# Shaping a minibinder for a Pseudomonas anti-anti-sigma factor

This site on a Pseudomonas anti-anti-sigma factor mixes greasy side chains with acidic groups and exposed backbone. A binder must cover the greasy parts while compensating any polar groups it strips of water. All structures and outcomes here are computed predictions, not measurements.

Target sequence: MIAFERVGERLQAAVHTELTIYQVAELHSAASPWLAQPCDWALDLDEVPEIDGAGLQWLLHLYHQLRASGHALSVTQASACVAEAMRLCPTALASPACP

Starting binder: SSGEAKKVIEELLKVMEKLIKEIKENSGIDLSYFKEMVEMKIDKPKDAFKVLKLFYRAADRFLKMMGDKASKEFKKKLKEFKELLEELEKLVNS

Predicted complex (target, then binder):
Amino acid sequence: MIAFERVGERLQAAVHTELTIYQVAELHSAASPWLAQPCDWALDLDEVPEIDGAGLQWLLHLYHQLRASGHALSVTQASACVAEAMRLCPTALASPACP
Amino acid sequence: SSGEAKKVIEELLKVMEKLIKEIKENSGIDLSYFKEMVEMKIDKPKDAFKVLKLFYRAADRFLKMMGDKASKEFKKKLKEFKELLEELEKLVNS
């Protein structure tokens, strides 16, 4: 579902499943320990085949929770469906890490 | 017309609020940020329509997860949401 690797002062995360209401409870559970001791995240979403409103909101929640703790979420890659959904957001999530 | 699309979006927001409440009560998933996103796009109906479609996909999946456990009111409101979303689609694509 989601893989984590701490690299220095950043957490590298990769999602290998859908970002839909079917997954968000499990994603939240998996992310919770890392958010309890926060650092900056580099999040790879290149392999995400499908997204719905619950999935997009999980990303927004993650962004806001990290920002509240003084840390950043960087989406380093995004599949086409995720990139399109992120463009509907009014903030930093609308601008993927790529130029 | 732009005024017609805004009225349909406002109706969709009211129905959305009721759907959000039941989803949160039964799953713990809080989709309230989507209401805010739609409100921020009230003057761009094509974009509001795209956000509303993402919400509909989540709510429809929730109904499938719940099956007979979903309330009759939720089923009714989701059908109403879909009908209004189809109306909005015609307005933004005309």

Every change is made in the binder, and each mutant is compared with its parent, the best design so far.

## Mutant 1

Q: Loop residue L31 rests on target A54 and Q57. Y33, in helix 2, touches target Q57 and H64, and its backbone hydrogen-bonds to that glutamine. What do L31→G and Y33→D do to binding?

A: They improve predicted binding, and both are kept. G31 only grazes target Q57, while D33 hydrogen-bonds to it and meets target L60. Binder R57 gains a salt bridge to target E50. These polar contacts may help, but neither change can be credited alone.

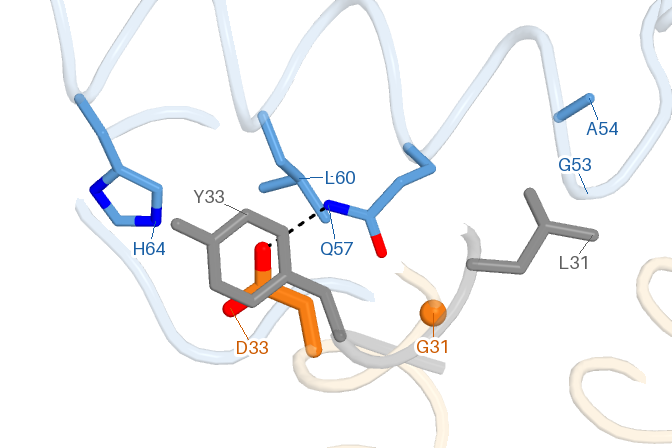
L31→G and Y33→D near target A54, Q57, L60 and H64, with old side chains gray, new ones orange and target residues blue. Throughout, dashed lines are the polar contacts of just the one model drawn; the text goes by what most predictions agree on, which may be fewer bonds.

## Mutant 2

Q: F34, in helix 2, covers target G53, L56 and Q57. R61, in helix 3, lies against target I21 and Y22 and forms salt bridges with target E50 and D52. How do F34→M and R61→E affect recognition?

A: Predicted recognition suffers. M34 keeps the same neighbours, while E61 hydrogen-bonds to target Y22 but loses the salt bridges. Placing an acid near acids is the likely cost.

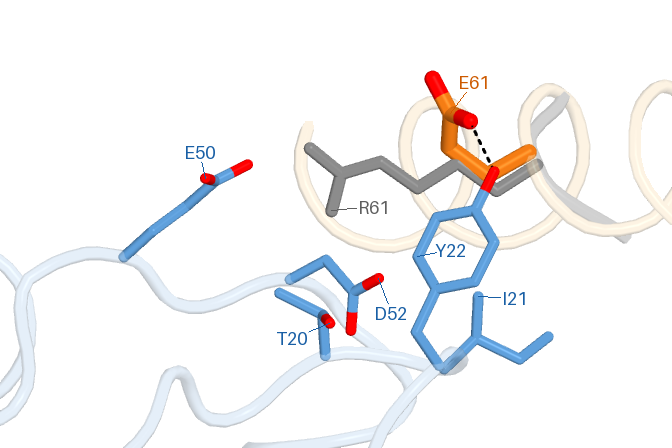
R61→E beside target Y22, E50 and D52.

## Mutant 3

Q: G31 grazes target Q57, and R61 pairs with target E50 and D52. Where does G31→A with R61→M land relative to the parent?

A: Far below it, with no reliable binding arrangement predicted. Losing the positive charge may be responsible, though there are no contacts to confirm this.

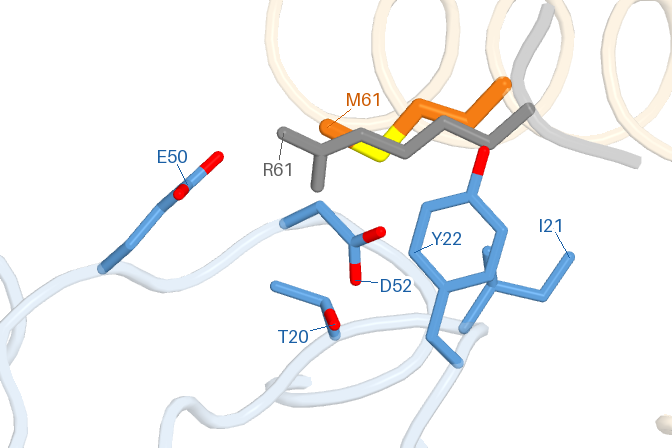
R61→M beside target I21, Y22, E50 and D52.

## Mutant 4

Q: F34 sits against target G53, L56 and Q57. With F34→S, does the binder become less sticky?

A: No, it is predicted to become stickier, and this mutant becomes the parent. S34 hardly reaches target Q57, but the binder shifts, bringing its F55 onto target G53 and its I29 onto target H28. Removing the bulky ring may let the helices settle more comfortably.

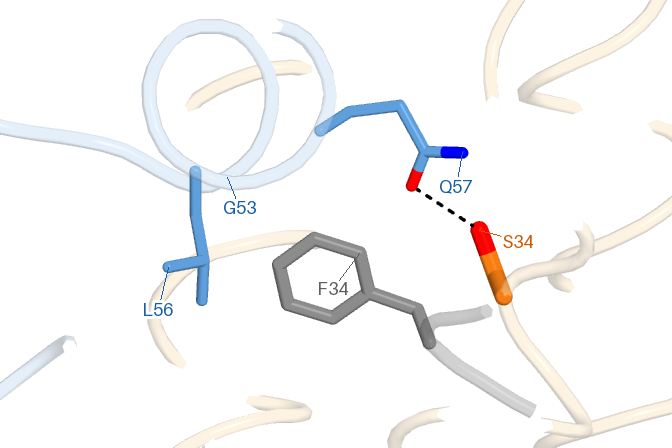
F34→S facing target G53, L56 and Q57.

## Mutant 5

Q: M65, in helix 3, leans on target I21 and Y22. Does M65→I raise, lower or preserve binding?

A: It preserves predicted binding, and the parent stays. I65 touches the same residues, suggesting that either hydrophobic side chain can cover this patch.

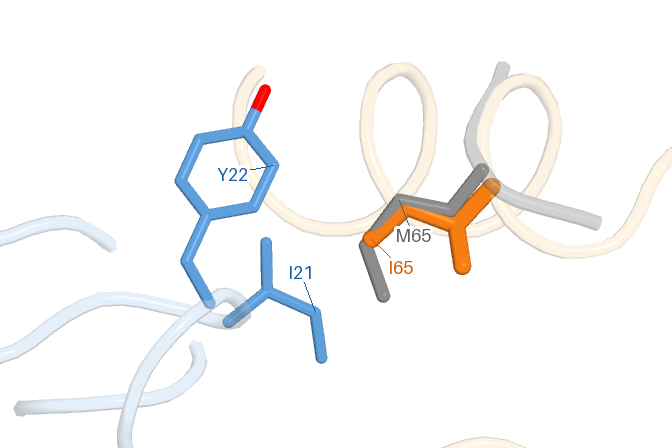
M65→I against target I21 and Y22.

## Mutant 6

Q: S27, in helix 1, contacts target A25, and loop residue D30 brushes target H61. Briefly, what do S27→T and D30→P do to binding?

A: They have essentially no predicted effect, and neither is kept. P30 nestles against target H28, W58 and H61, but T27 barely reaches target A25, and binder I29 and F55 lose contacts. Gains and losses may cancel.

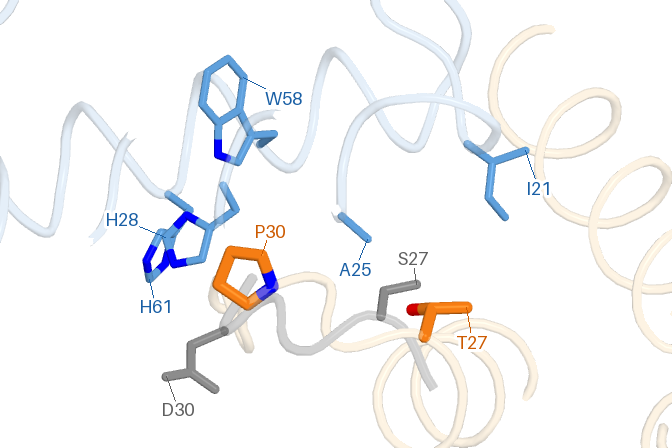
S27→T and D30→P near target A25, H28, W58 and H61.

## Mutant 7

Q: K41, in helix 2, has no lasting contact with the target in this parent. What effect does K41→W have on recognition?

A: Modelled recognition looks much the same, so lysine stays. W41 touches target C89 and hydrogen-bonds to the backbone of target L88. The contacts do not explain why this brings no gain.

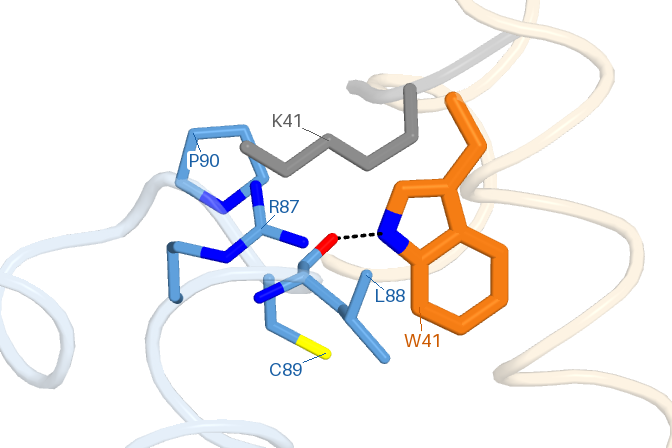
K41→W beside target L88, C89 and P90.

## Mutant 8

Q: In helix 3, D47 touches target L88, and F55 lies on target G53 and L56. Where do D47→T and F55→I place the design?

A: Far below the parent in predicted binding. The binder shifts, with T47 only skimming target L88 and I55 only skimming target G53. Both new residues branch near the backbone, which may spoil the fit or strain the helix.

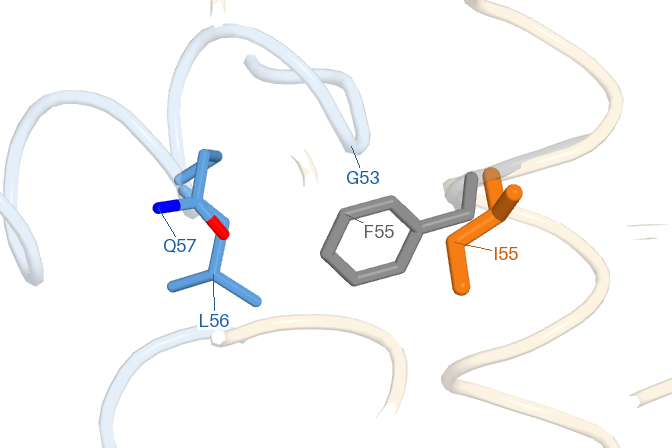
F55→I near target G53, L56 and Q57.

## Mutant 9

Q: D47 meets target L88. L54, also in helix 3, rests on target D52 and shares a backbone-to-backbone hydrogen bond with target G53. Do D47→F and L54→V make the binder less sticky?

A: Yes, far less sticky by prediction, and no dependable complex emerges. Valine might disturb the backbone pairing, or phenylalanine might crowd the interface.

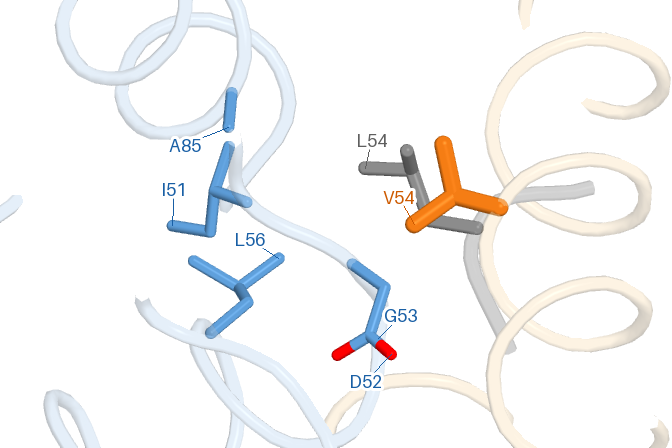
L54→V among target I51, D52, G53 and A85.

## Mutant 10

Q: K41 has no steady partner, while A58, in helix 3, sits against target D52, G53 and A54. Do K41→N and A58→D raise, lower or preserve binding?

A: They lower predicted binding greatly. N41 remains unengaged. D58 hydrogen-bonds to the target backbone but puts its negative charge beside target D52, which loses its salt bridge to binder R61. The backbone bond from binder L54 also disappears. Charge repulsion is a plausible cause.

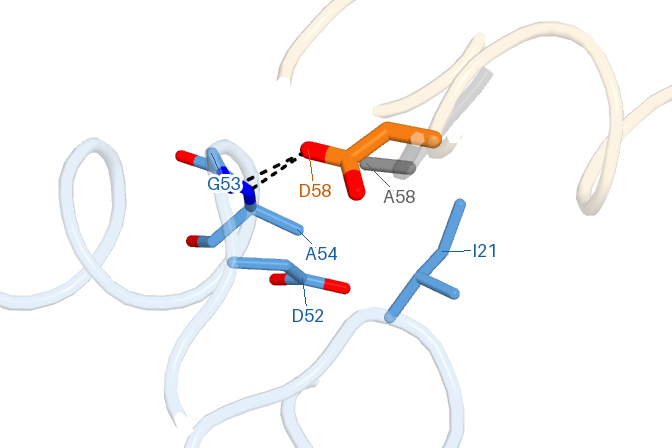
A58→D against target D52, G53 and A54.

## Mutant 11

Q: S27 touches target A25. What does S27→T alone do to binding?

A: It has no clear predicted effect and is not kept. T27 finds no stable contact, and the binder shifts, exchanging some packing for hydrogen bonds to target Q57 and L88. The original contact seems dispensable.

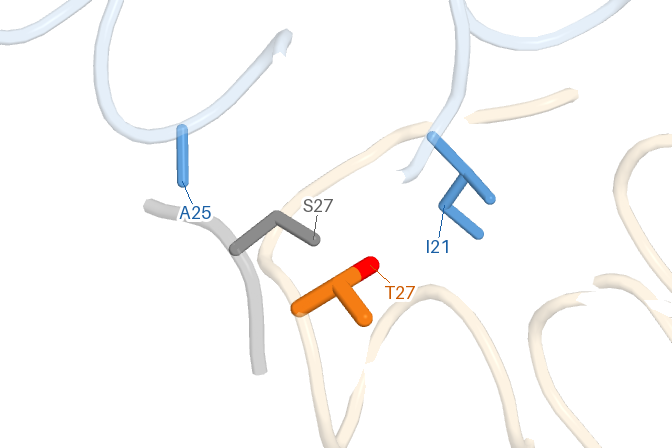
S27→T near target I21 and A25.

## Mutant 12

Q: D30 brushes target H61, and L54 holds onto target D52 and G53. How well is the target recognised after D30→P and L54→D?

A: Computed recognition suffers badly, and the binder cannot be placed with confidence. Since proline is tolerated in mutant 6, suspicion falls on D54, which would bring another acid toward target D52.

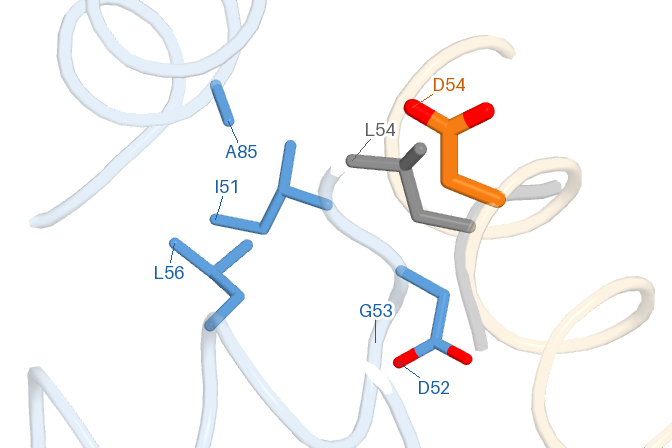
L54→D, with the mutant laid onto the earlier design's pose, near target I51, D52, G53 and A85.

## Mutant 13

Q: L54 lies against target D52 and pairs its backbone with target G53. Where does L54→K land relative to the parent?

A: Far below it in predicted binding. The binder docks differently, with K54 against target Y22. Despite the nearby acid, this position appears to need leucine's shape and greasiness more than a positive charge.

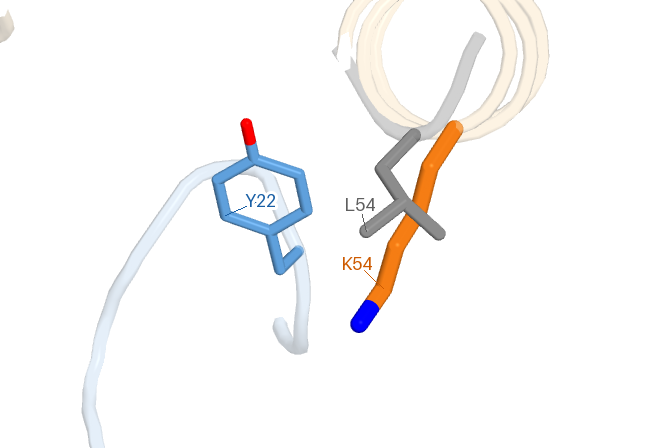
L54→K beside target Y22, with the old binder laid onto the new pose.

## Mutant 14

Q: G31 now has no steady contact, and S32, in helix 2, just reaches target H61. With G31→L and S32→N, does the binder become less sticky?

A: No, its predicted grip strengthens, and both changes are kept. The binder shifts, and the restored L31 covers target A54 and Q57, while N32 grazes that glutamine. Binder D33 regains its hydrogen bond to target Q57. Renewed loop packing may explain the gain, though asparagine could contribute.

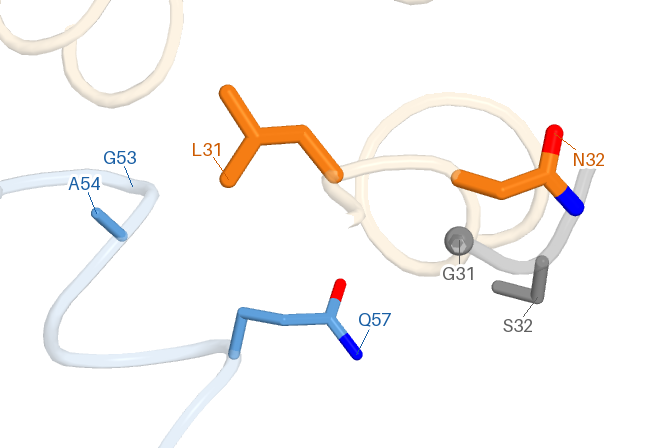
G31→L and S32→N near target G53, A54 and Q57, with the old binder laid onto the new pose.

## Mutant 15

Q: A58 fits against target D52 and G53, and M65 against target I21 and Y22. Is binding raised, lowered or preserved by A58→I and M65→T?

A: Predicted binding is lowered sharply, leaving no trustworthy pose. Isoleucine may be too large so near the target backbone, and threonine may cover the hydrophobic patch poorly.

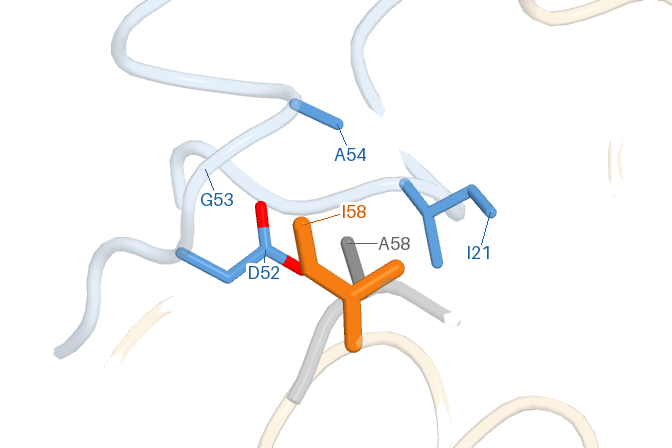
A58→I facing target D52, G53 and A54.

## Mutant 16

Q: F55 now only skims target G53, while R61 still pairs with target E50 and D52. In short, what do F55→I and R61→M do to binding?

A: They severely impair predicted binding. I55 stays in light contact, and M61 lies along target T20, I21 and Y22 without salt bridges. Packing apparently cannot replace the charge, although F55→I also appears in mutant 8 and may share the blame.

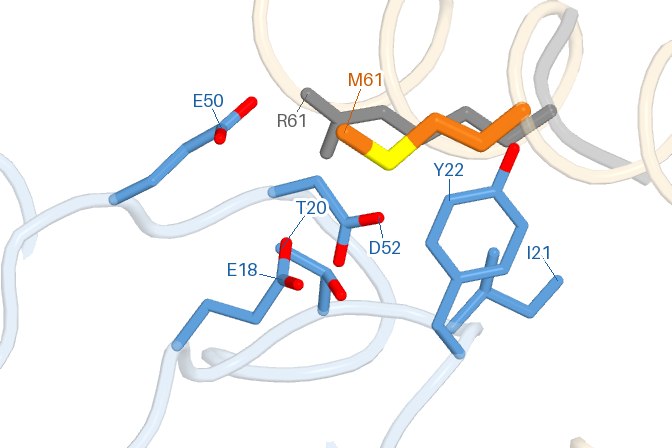
R61→M among target T20, I21, Y22, E50 and D52.

## What the target wants

The best design is mutant 14, which ranks far above the start in predicted binding and has a confidently modelled interface. Its net changes are S32→N, Y33→D and F34→S.

Final binder: SSGEAKKVIEELLKVMEKLIKEIKENSGIDLNDSKEMVEMKIDKPKDAFKVLKLFYRAADRFLKMMGDKASKEFKKKLKEFKELLEELEKLVNS

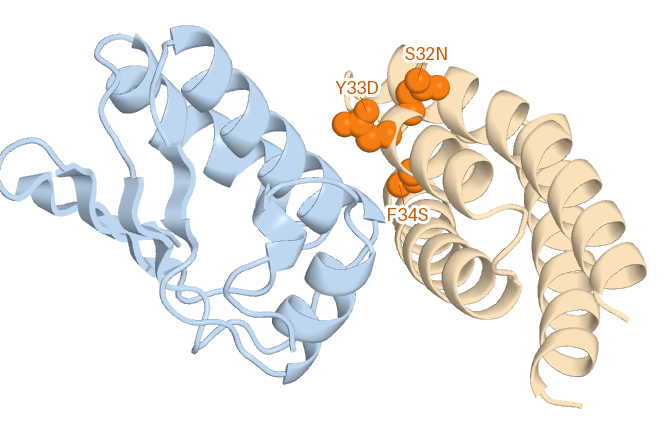
The final complex, with the target pale blue, the binder pale orange and side chains that differ from the start as orange spheres.

The predictions favor a binder anchored by helix 3 across target E50 to G53. Binder L54 supplies packing and a backbone hydrogen bond, small A58 allows a close approach, and positive R61 pairs with the target's acids. Binder F55 is best retained, although it is never changed alone. At binder position 65, methionine or isoleucine covers target I21 and Y22.

Around target Q57, the predictions favor binder L31 for packing, D33 for hydrogen bonding, and serine over phenylalanine at position 34. Binder positions 27, 30 and 41 tolerate some variation. The things to avoid are a charge of either sign at binder position 54 and, judging from paired changes, bulk or an acid at 58 and loss of the positive charge at 61.